Interviewer: What is the target?

Designer: It is a protein containing an AsnC-type helix-turn-helix domain, and the design against it is a 69-residue minibinder. All structures and effects here come from computation, with nothing measured by experiment.

Interviewer: The target sequence is: MDQIDLKLIELLRRDARVSISEISSRLNISRATVRARMKKLEKKGVIRGYSIILHNDKTDNFIRGIMMIEVDRHNADRVADILSAFPEVDFIHTTNGRFDLIIELKTQNLAEFDTILRNIRLVSGIKASETHLLLATRRAVLKSR

The starting binder is: DQKHRIRFTLPPDPEERRNALQIASELIARQSAHAIEDAPARGATVDIAVSYSAREDAPTLDIDFTDHN

Backbone model:
């Protein structure tokens, strides 16, 4: 992957609907080259797909939470492996400080959120946890283009 | 002993805060039901404490579960 591909990816990260013509102009390469490079990145799996970002309101009814986990003795890797098998666990982060892991939870409703909290507490090797339900999400204000 | 906390940081807007408290109340009820059902099956006890902390910038509602094996 070269500098042109990196710049192309950066433009798509900012606006995935940017036109082929605009990319061609900004990167000073032909439209045919833009198409070929995009196709190559998609075929190789470097670009896995595209999605939309919705306002976090009634159209996005997912329940989200952050759970900080303290593990016994040096169990962080084993516990992380177990937690990665839960479909409700979106991300697992290793951190420093009092807690060893931070996980991001996403469920379709509160009943499922309740269930995953119970199931995680049954995982061997967890000494303590602290869960924050994410009640509202704001998007950062765009400073410039 | 194992310790688990669910923490709700309550928003300052009264309508949003009322909605957050409604969600918290539902989750408290569900989690408490699990504790009542689960603890006897293990021969264990669980302490459940609900506490409110009124801070100027970030009032919180906490549900604390302490499992005694």
């Amino acid at each position: 992957m070269d500098q042109i591909d990196l710049k192309l990816i950066e433009l798509l990260r900012r606006d995935a609907r940017v036109s082929i013509s605009e990319i061609s102009s900004r990167l000073n390469i032909s439209r045919a080259t833009v198409r070929a490079r995009m196709k190559k990145l998609e075929k190789k799996g470097v670009i896995r797909g595209y999605s939309i970002i919705l306002h976090n309101d009634k159209t996005d009814n997912f329940i989200r939470g952050i759970m900080m986990i303290e593990v016994d003795r040096h169990n962080a890797d084993r516990v992380a492996d177990i937690l990665s098998a839960f479909p409700e666990v979106d991300f697992i982060h290793t951190t420093n400080g009092r807690f060893d892991l931070i996980i991001e939870l996403k469920t379709q409703n509160l009943a499922e959120f309740d269930t995953i909290l119970r199931n995680i507490r049954l995982v061997s090797g967890i000494k303590a946890s602290e869960t924050h339900l994410l009640l509202a999400t704001r998007r950062a204000v765009l400073k410039s283009r | 002993d194992q310790k688990h906390r669910i923490r709700f940081t309550l928003p300052p807007d009264p309508e949003e805060r009322r909605n957050a408290l409604q969600i918290a109340s539902e989750l408290i009820a569900r989690q408490s039901a699990h504790a009542i059902e689960d603890a006897p099956a293990r021969g264990a006890t669980v302490d459940i404490a609900v506490s409110y902390s009124a801070r100027e910038d970030a009032p919180t509602l906490d549900i604390d579960f302490t499992d005694h094996n």

Where do they meet?

Designer: The binder's first strand pairs with a target strand running from Lys127 to Leu133. Its helix lies against the target helix bearing Leu110, Phe113, Asp114, Leu117, Arg118 and Arg121, with the loop residue Leu135 nearby. Every substitution is in the binder, and each variant is compared with its parent, the best design so far.

Interviewer: What happens with His4 to Phe and Arg30 to Met?

Designer: This variant comes out ahead in the prediction and becomes the parent. On the first strand, Phe4 gives up histidine's hydrogen bond to target Ser129, but still rests on Arg121 and also reaches Ile126. On the helix, Met30 keeps touching target Asp114 and trades Ala111 for Leu110. Both plausibly add useful nonpolar surface, though their contributions cannot be separated.

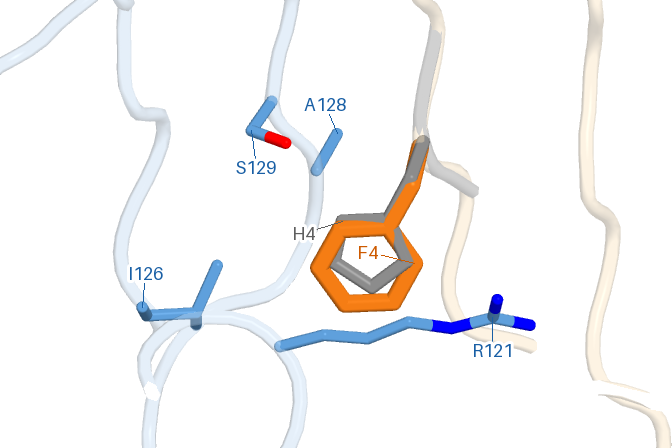
His4 to Phe near Arg121, Ile126 and Ser129, with the old side chain gray, the new one orange and target residues blue. Throughout, dashed lines are the polar contacts of just the one model drawn; the text counts only contacts that most of the models share.

Interviewer: What about Lys3 to Trp with Gln31 to Ile?

Designer: The prediction puts it far behind. Trp3 leans on target Ala128 but loses the backbone hydrogen bond to Lys127. In the helix, Gln31 hydrogen-bonds to target Asp114 and touches Leu117, whereas isoleucine has no polar group and only grazes Asp114. Binder Leu27 also loses Phe113 and Leu117, so both strand and helix appear loosened.

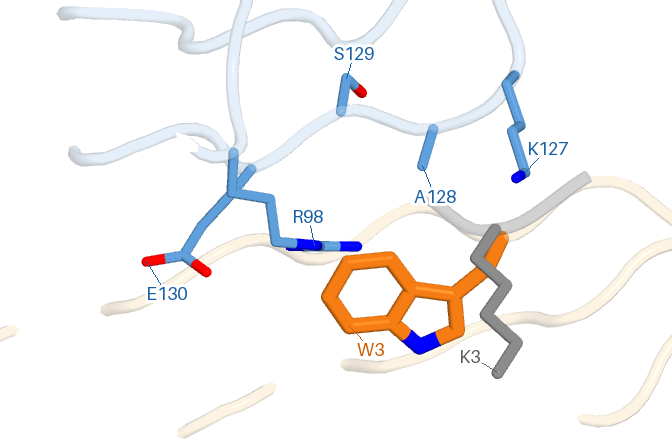
Lys3 to Trp beside target Lys127, Ala128 and Ser129.

Interviewer: And Phe4 to Trp, Ile6 to Thr and Arg7 to Thr?

Designer: Together they come out far behind. Trp4 stays on target Arg121 but exchanges Ile126 for Ser129, and Thr7 extends the backbone pairing to Leu133. Thr6, smaller and more polar than isoleucine, hardly reaches Leu117. Binder Leu27 loses that leucine too, and Gln31 releases Asp114, which may outweigh the longer pairing.

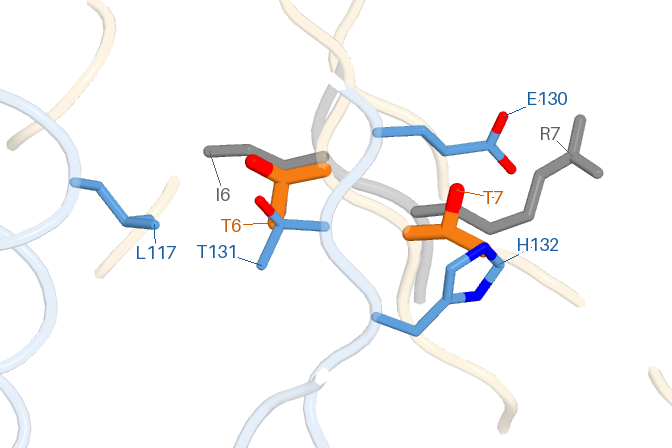
Arg7 to Thr and Ile6 to Thr, with target Leu117, Thr131 and His132.

Interviewer: How does Gln2 to Asn with Gln31 to Arg fare?

Designer: It falls far behind, with no reliable placement predicted for the binder. In the parent, Gln2 hydrogen-bonds to the backbone of target Ile126, and Gln31 to Asp114. Asparagine may be too short, or arginine unwelcome near target Arg118 and Arg121, but both ideas are conjecture.

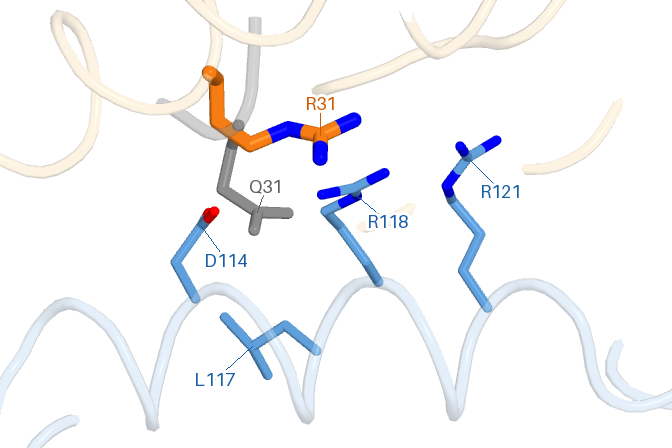
Gln31 to Arg among target Asp114, Leu117, Arg118 and Arg121.

Interviewer: Suppose Arg5 goes to Gln, Gln31 to His and Phe65 to Gln?

Designer: That comes out behind. Gln5 preserves the strand contacts, and position 65, on the third strand, still just brushes target Arg121. His31 hydrogen-bonds to Arg121 and keeps a backbone bond with Asp114, but loses the other bond to that aspartate and the contact with Leu117. Binder Leu27 leaves Phe113 and Leu117, suggesting a less well seated helix.

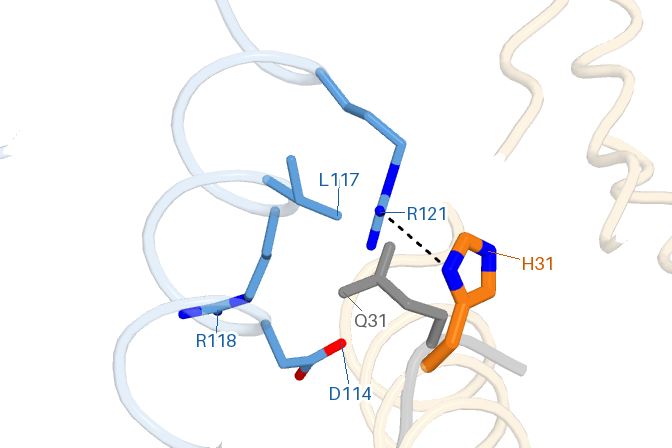
Gln31 to His, shown with target Asp114, Leu117 and Arg121.

Interviewer: What comes of Ile6 to Arg, Phe8 to Met and Ala35 to Asp?

Designer: The variant lands far behind, and its binding arrangement is uncertain. The parent's Ile6 and Phe8 cover target Leu117 and Leu133, while helix residue Ala35 scarcely meets Arg121. Putting a charge against a leucine is a likely cost, although the other substitutions could share the blame.

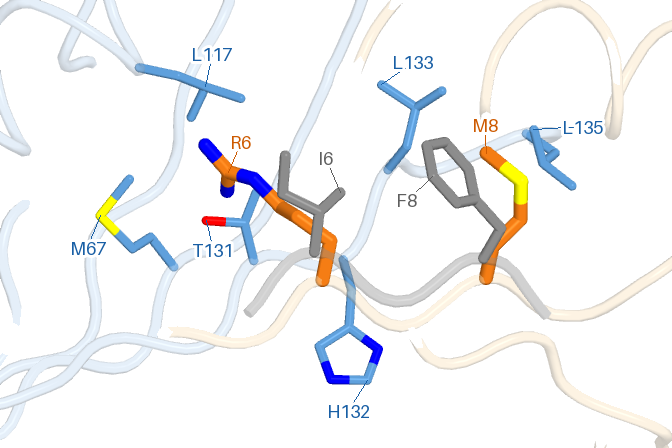
Ile6 to Arg and Phe8 to Met, laid onto the parent's pose near target Leu117 and Leu133.

Interviewer: And Arg7 to Leu, Phe8 to Asn and Glu37 to Val?

Designer: These also come out far behind, without a dependable model of the complex. Leucine replaces an arginine lying on target His132, small polar asparagine replaces the ring on Leu133, and valine cannot make the helix salt bridge from Glu37 to Arg118. Any of these could matter.

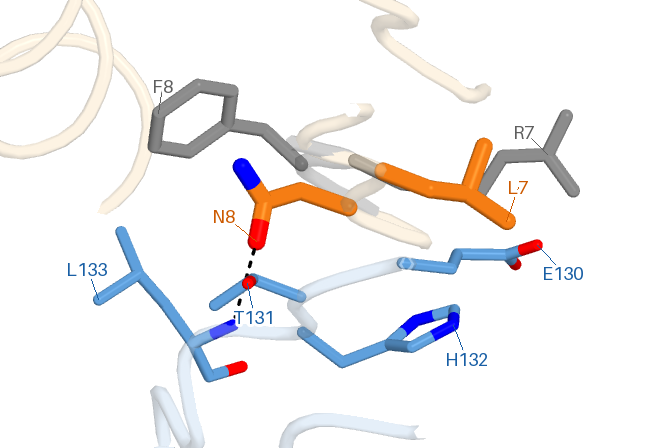
Arg7 to Leu and Phe8 to Asn, with target His132 and Leu133.

Interviewer: What about Lys3 to Val, Pro11 to Ser and Ala20 to Pro?

Designer: The prediction leaves this one far behind. Val3 keeps the backbone pairing, loop residue Ser11 loses a faint contact with target Leu135, and Pro20 still touches that leucine. Binder Asp13 gains a salt bridge to Arg138, while Leu27 loses Leu117. The contacts hardly explain so large a drop, but proline lacks a backbone NH and may strain the helix.

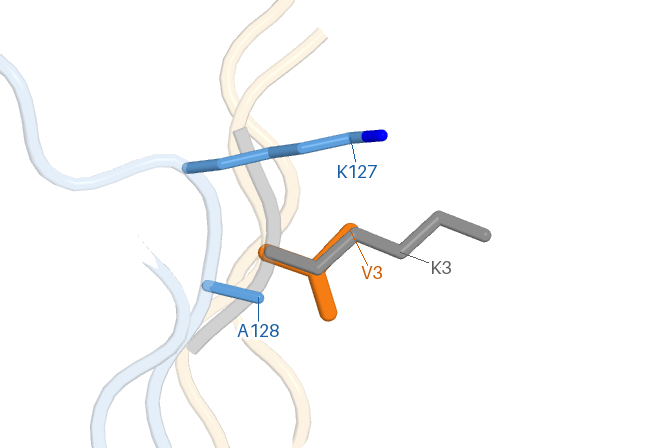
Lys3 to Val next to target Lys127 and Ala128.

Interviewer: How about Asp38 to Arg with Phe65 to Gln?

Designer: The pair comes out behind. Asp38, on the helix, forms a salt bridge with target Arg118, and arginine puts a like charge there instead. Gln65 gains a hydrogen bond to Arg121, but binder Leu27 shifts from Phe113, Asp114 and Leu117 toward Leu133. Repulsion is a plausible cause.

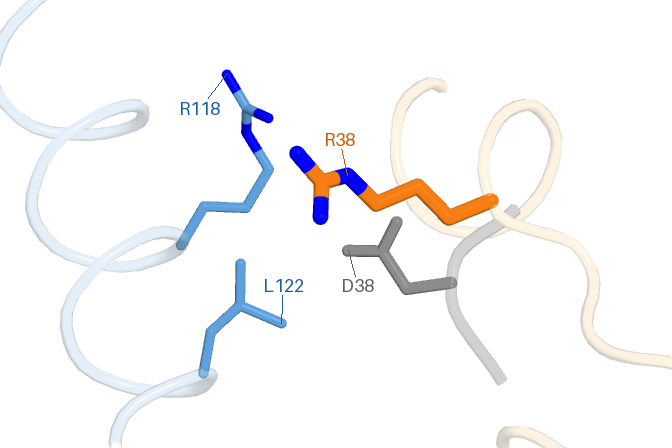
Asp38 to Arg near target Arg118 and Leu122.

Interviewer: What happens with Lys3 to Arg, Asp38 to Glu and Pro59 to Ile?

Designer: This comes out far ahead in the prediction and is the new parent. Glu38, longer than aspartate, forms salt bridges with both target Arg118 and Arg121. Arg3 keeps the same backbone bonds, and Ile59, on the third strand, has no lasting target contact. Elsewhere, binder Arg7 pairs with Leu133, Phe8 reaches Leu135 and Pro11 settles on Ala136. The acid's reach is an appealing explanation, but no substitution is tested alone.

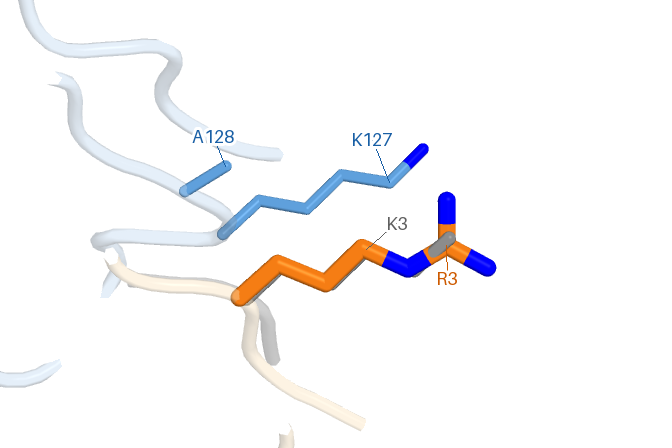
Lys3 to Arg beside target Lys127 and Ala128.

Interviewer: And Arg7 to Asn with Phe65 to Asp?

Designer: It comes out about level, so the parent stays. Asn7 keeps the backbone pairing and adds a hydrogen bond to target His132. Asp65 gives up phenylalanine's contact with Arg121, Glu38 loses its bridge to that arginine, and Ile6 leaves Leu117. Gains and losses may cancel, or these contacts may be individually dispensable.

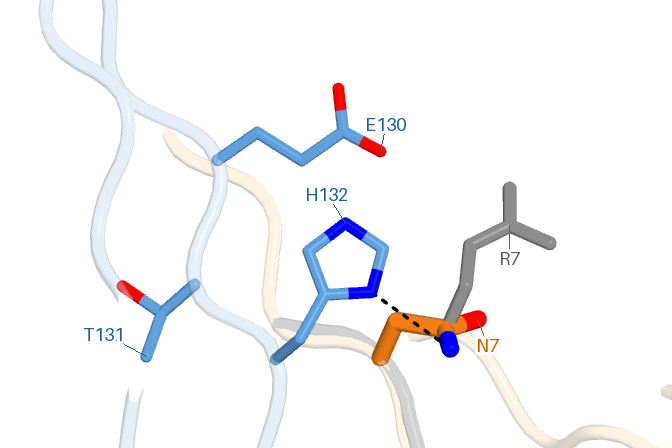
Arg7 to Asn, with target Glu130, Thr131 and His132.

Interviewer: What of Arg7 to Tyr, Gln31 to Ile and Ala35 to Gly?

Designer: That combination ends up far behind. Tyr7 keeps the pairing and adds a hydrogen bond to target Glu130. Ile31 touches Asp114 and Leu117 but cannot reproduce glutamine's hydrogen bonds to Asp114 and Arg121, and binder Leu27 loses Asp114 and Leu117. Gly35 remains marginal to the interface, though glycine can destabilize a helix.

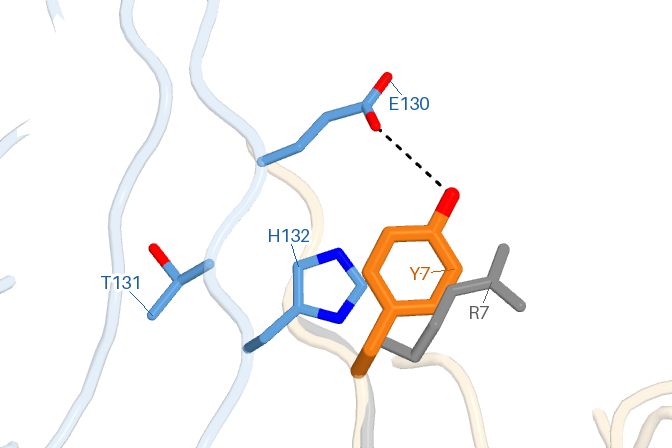
Arg7 to Tyr alongside target Glu130 and His132.

Interviewer: And Arg7 to Tyr with Glu16 to Asp?

Designer: Here the variant comes out behind. Tyr7 lies on target Glu130 and His132 with its pairing intact, while the shorter Asp16 loses the helix's slight contact with Ala136. Binder Phe8 and Ile23 leave Leu135, and Pro11 leaves Ala136, so the cost may lie along that target loop.

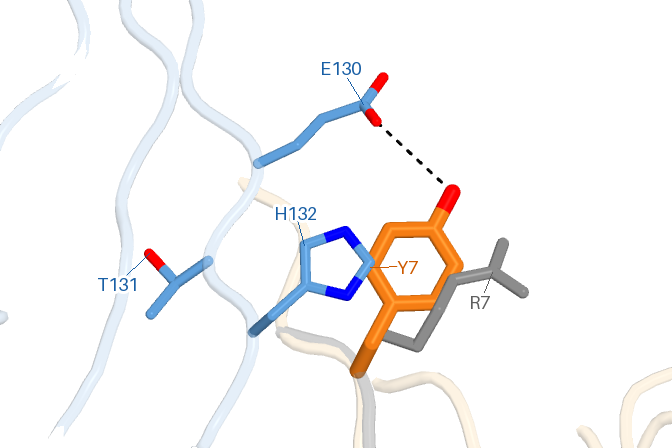
Arg7 to Tyr, shown with target Glu130, Thr131 and His132.

Interviewer: How do Arg7 to Lys and Leu27 to Asn fare?

Designer: They come out far behind. Lys7 reproduces arginine's contacts. Leu27, however, sits centrally on the binder helix, touching target Leu110, Phe113, Asp114, Leu117 and Leu133, and asparagine retains only Leu110. A polar amide in this largely hydrophobic patch is the likelier cause.

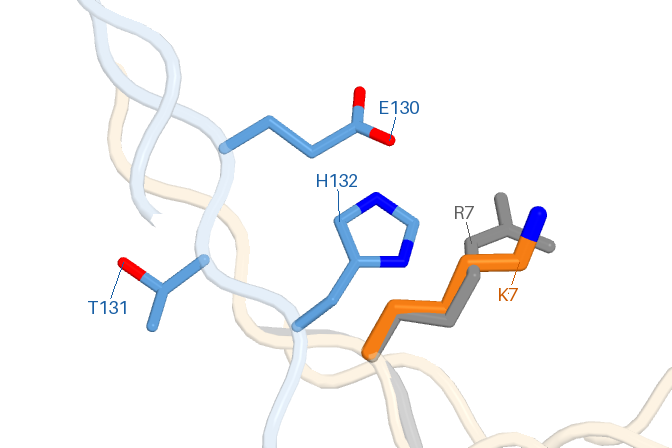
Arg7 to Lys near target Thr131 and His132.

Interviewer: What about Arg7 to Ser with Met30 to Lys?

Designer: The prediction places it far behind. Ser7 holds the same contacts, but Lys30 keeps only target Asp114 and loses Leu110. The binder's Phe8, Pro11 and Ala20 leave the Leu135 and Ala136 loop, and its Arg42 approaches the like charge of Arg121. Position 30 may prefer a nonpolar side chain even beside an aspartate.

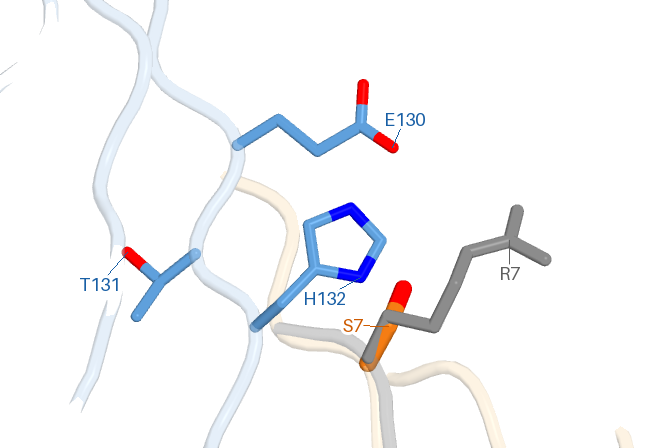
Arg7 to Ser beside target Thr131 and His132.

Interviewer: And Thr9 to Glu with Ala49 to Val?

Designer: The variant comes out roughly even, and the parent is kept. On the first strand, Glu9 skims target Leu135, as threonine does, and also His132. Position 49, on the second strand, has no consistent target contact either way. Both seem peripheral.

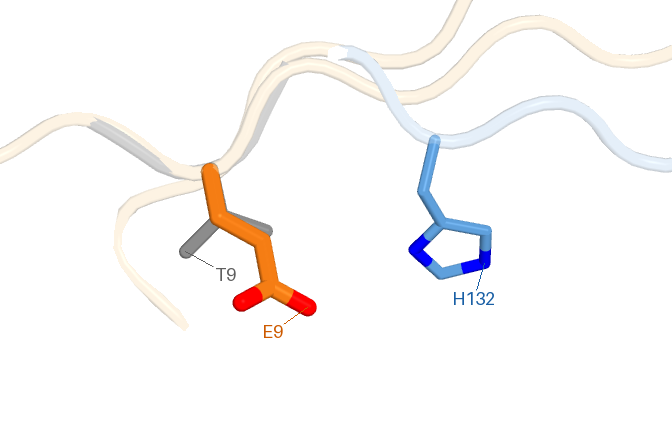
Thr9 to Glu near target His132.

Interviewer: What follows from Ile6 to Leu, Glu16 to Gln and His34 to Leu?

Designer: This variant falls far behind. Leu6 keeps target Leu117 and adds Thr131, while Gln16 drifts from Ala136. On the helix, Leu34 still rests on Arg118 but lacks histidine's hydrogen bond to Asp114. Binder Phe8 and Ile23 lose Leu135 as well, so both polar and nonpolar losses may contribute.

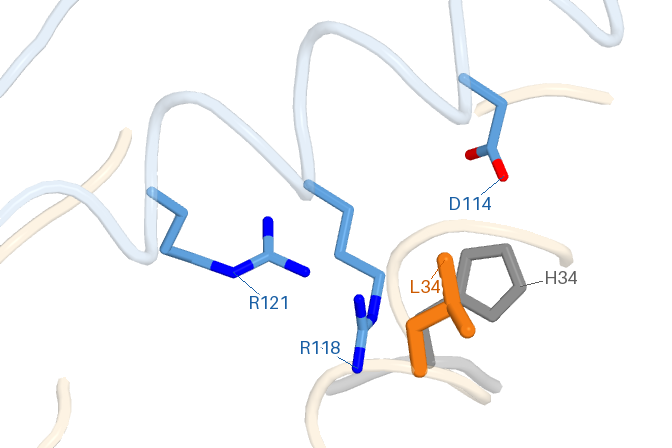
His34 to Leu among target Asp114, Arg118 and Arg121.

Interviewer: And Phe4 to Leu, Glu16 to Asp and His34 to Phe?

Designer: They come out far behind as well. Leu4 stays on target Arg121, Asp16 leaves Ala136, and the hold on Leu135 weakens again. Phe34 spreads over Arg118, Arg121 and Leu122 but cannot hydrogen-bond to Asp114. Extra packing seems not to replace that bond, although position 16 changes in both variants that alter His34.

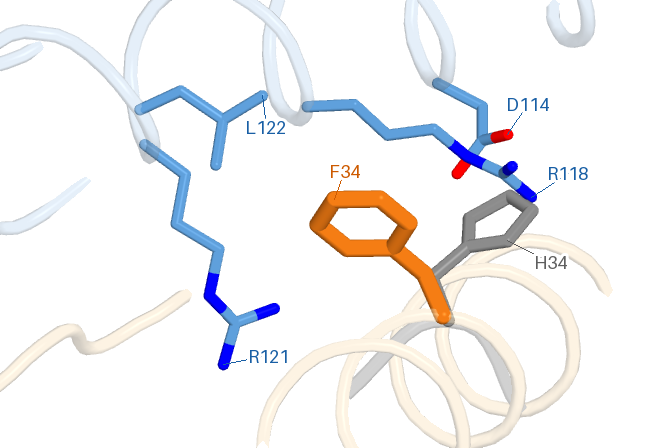
His34 to Phe, with target Asp114, Arg118, Arg121 and Leu122.

Interviewer: What about Pro11 to Ile with Glu26 to Leu?

Designer: It comes out behind in the prediction. Ile11 still touches target Ala136, and Leu26, on the helix, still touches Leu110, so neither gains a partner. Binder Phe8 loses Leu135. Proline may help shape the loop, but the contacts say little more.

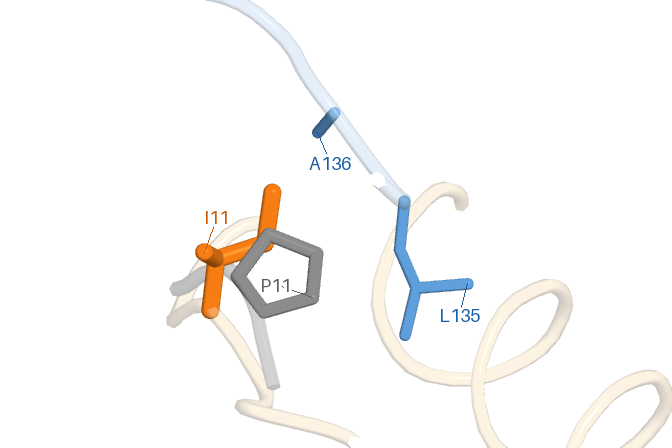
Pro11 to Ile beside target Leu135 and Ala136.

Interviewer: Which design is best overall?

Designer: The one carrying Lys3 to Arg, His4 to Phe, Arg30 to Met, Asp38 to Glu and Pro59 to Ile. It comes out far ahead of the start, with a confidently predicted interface.

Its sequence is: DQRFRIRFTLPPDPEERRNALQIASELIAMQSAHAIEEAPARGATVDIAVSYSAREDAITLDIDFTDHN

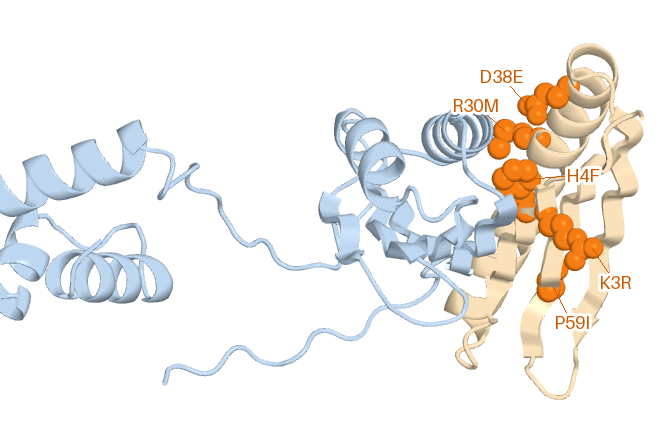
The final complex, with the target pale blue, the binder pale orange and side chains that differ from the start as orange spheres.

Interviewer: So what does this target want from a binder?

Designer: The predictions favor a strand paired with target Lys127 to Leu133 through binder positions 3, 5 and 7, where the pairing survives many side-chain changes. They favor hydrophobic side chains alongside it: Phe4 on Arg121, Ile6 on Leu117, and Phe8 on Leu133 and Leu135. On the binder helix, Leu27 fills the central hydrophobic patch, with Ile23 and Met30 covering Leu110. Farther along, the preference turns polar, with Gln31 and His34 hydrogen-bonding to target Asp114, and Glu38 facing Arg118 and Arg121.

Since the substitutions come in groups, these preferences are inferences. The predictions argue against polar or charged residues at binder positions 6, 8 and 27, replacing Gln31 or His34, a positive charge at 38, proline or glycine within the helix, and changes that loosen contact with target Leu135 and Ala136.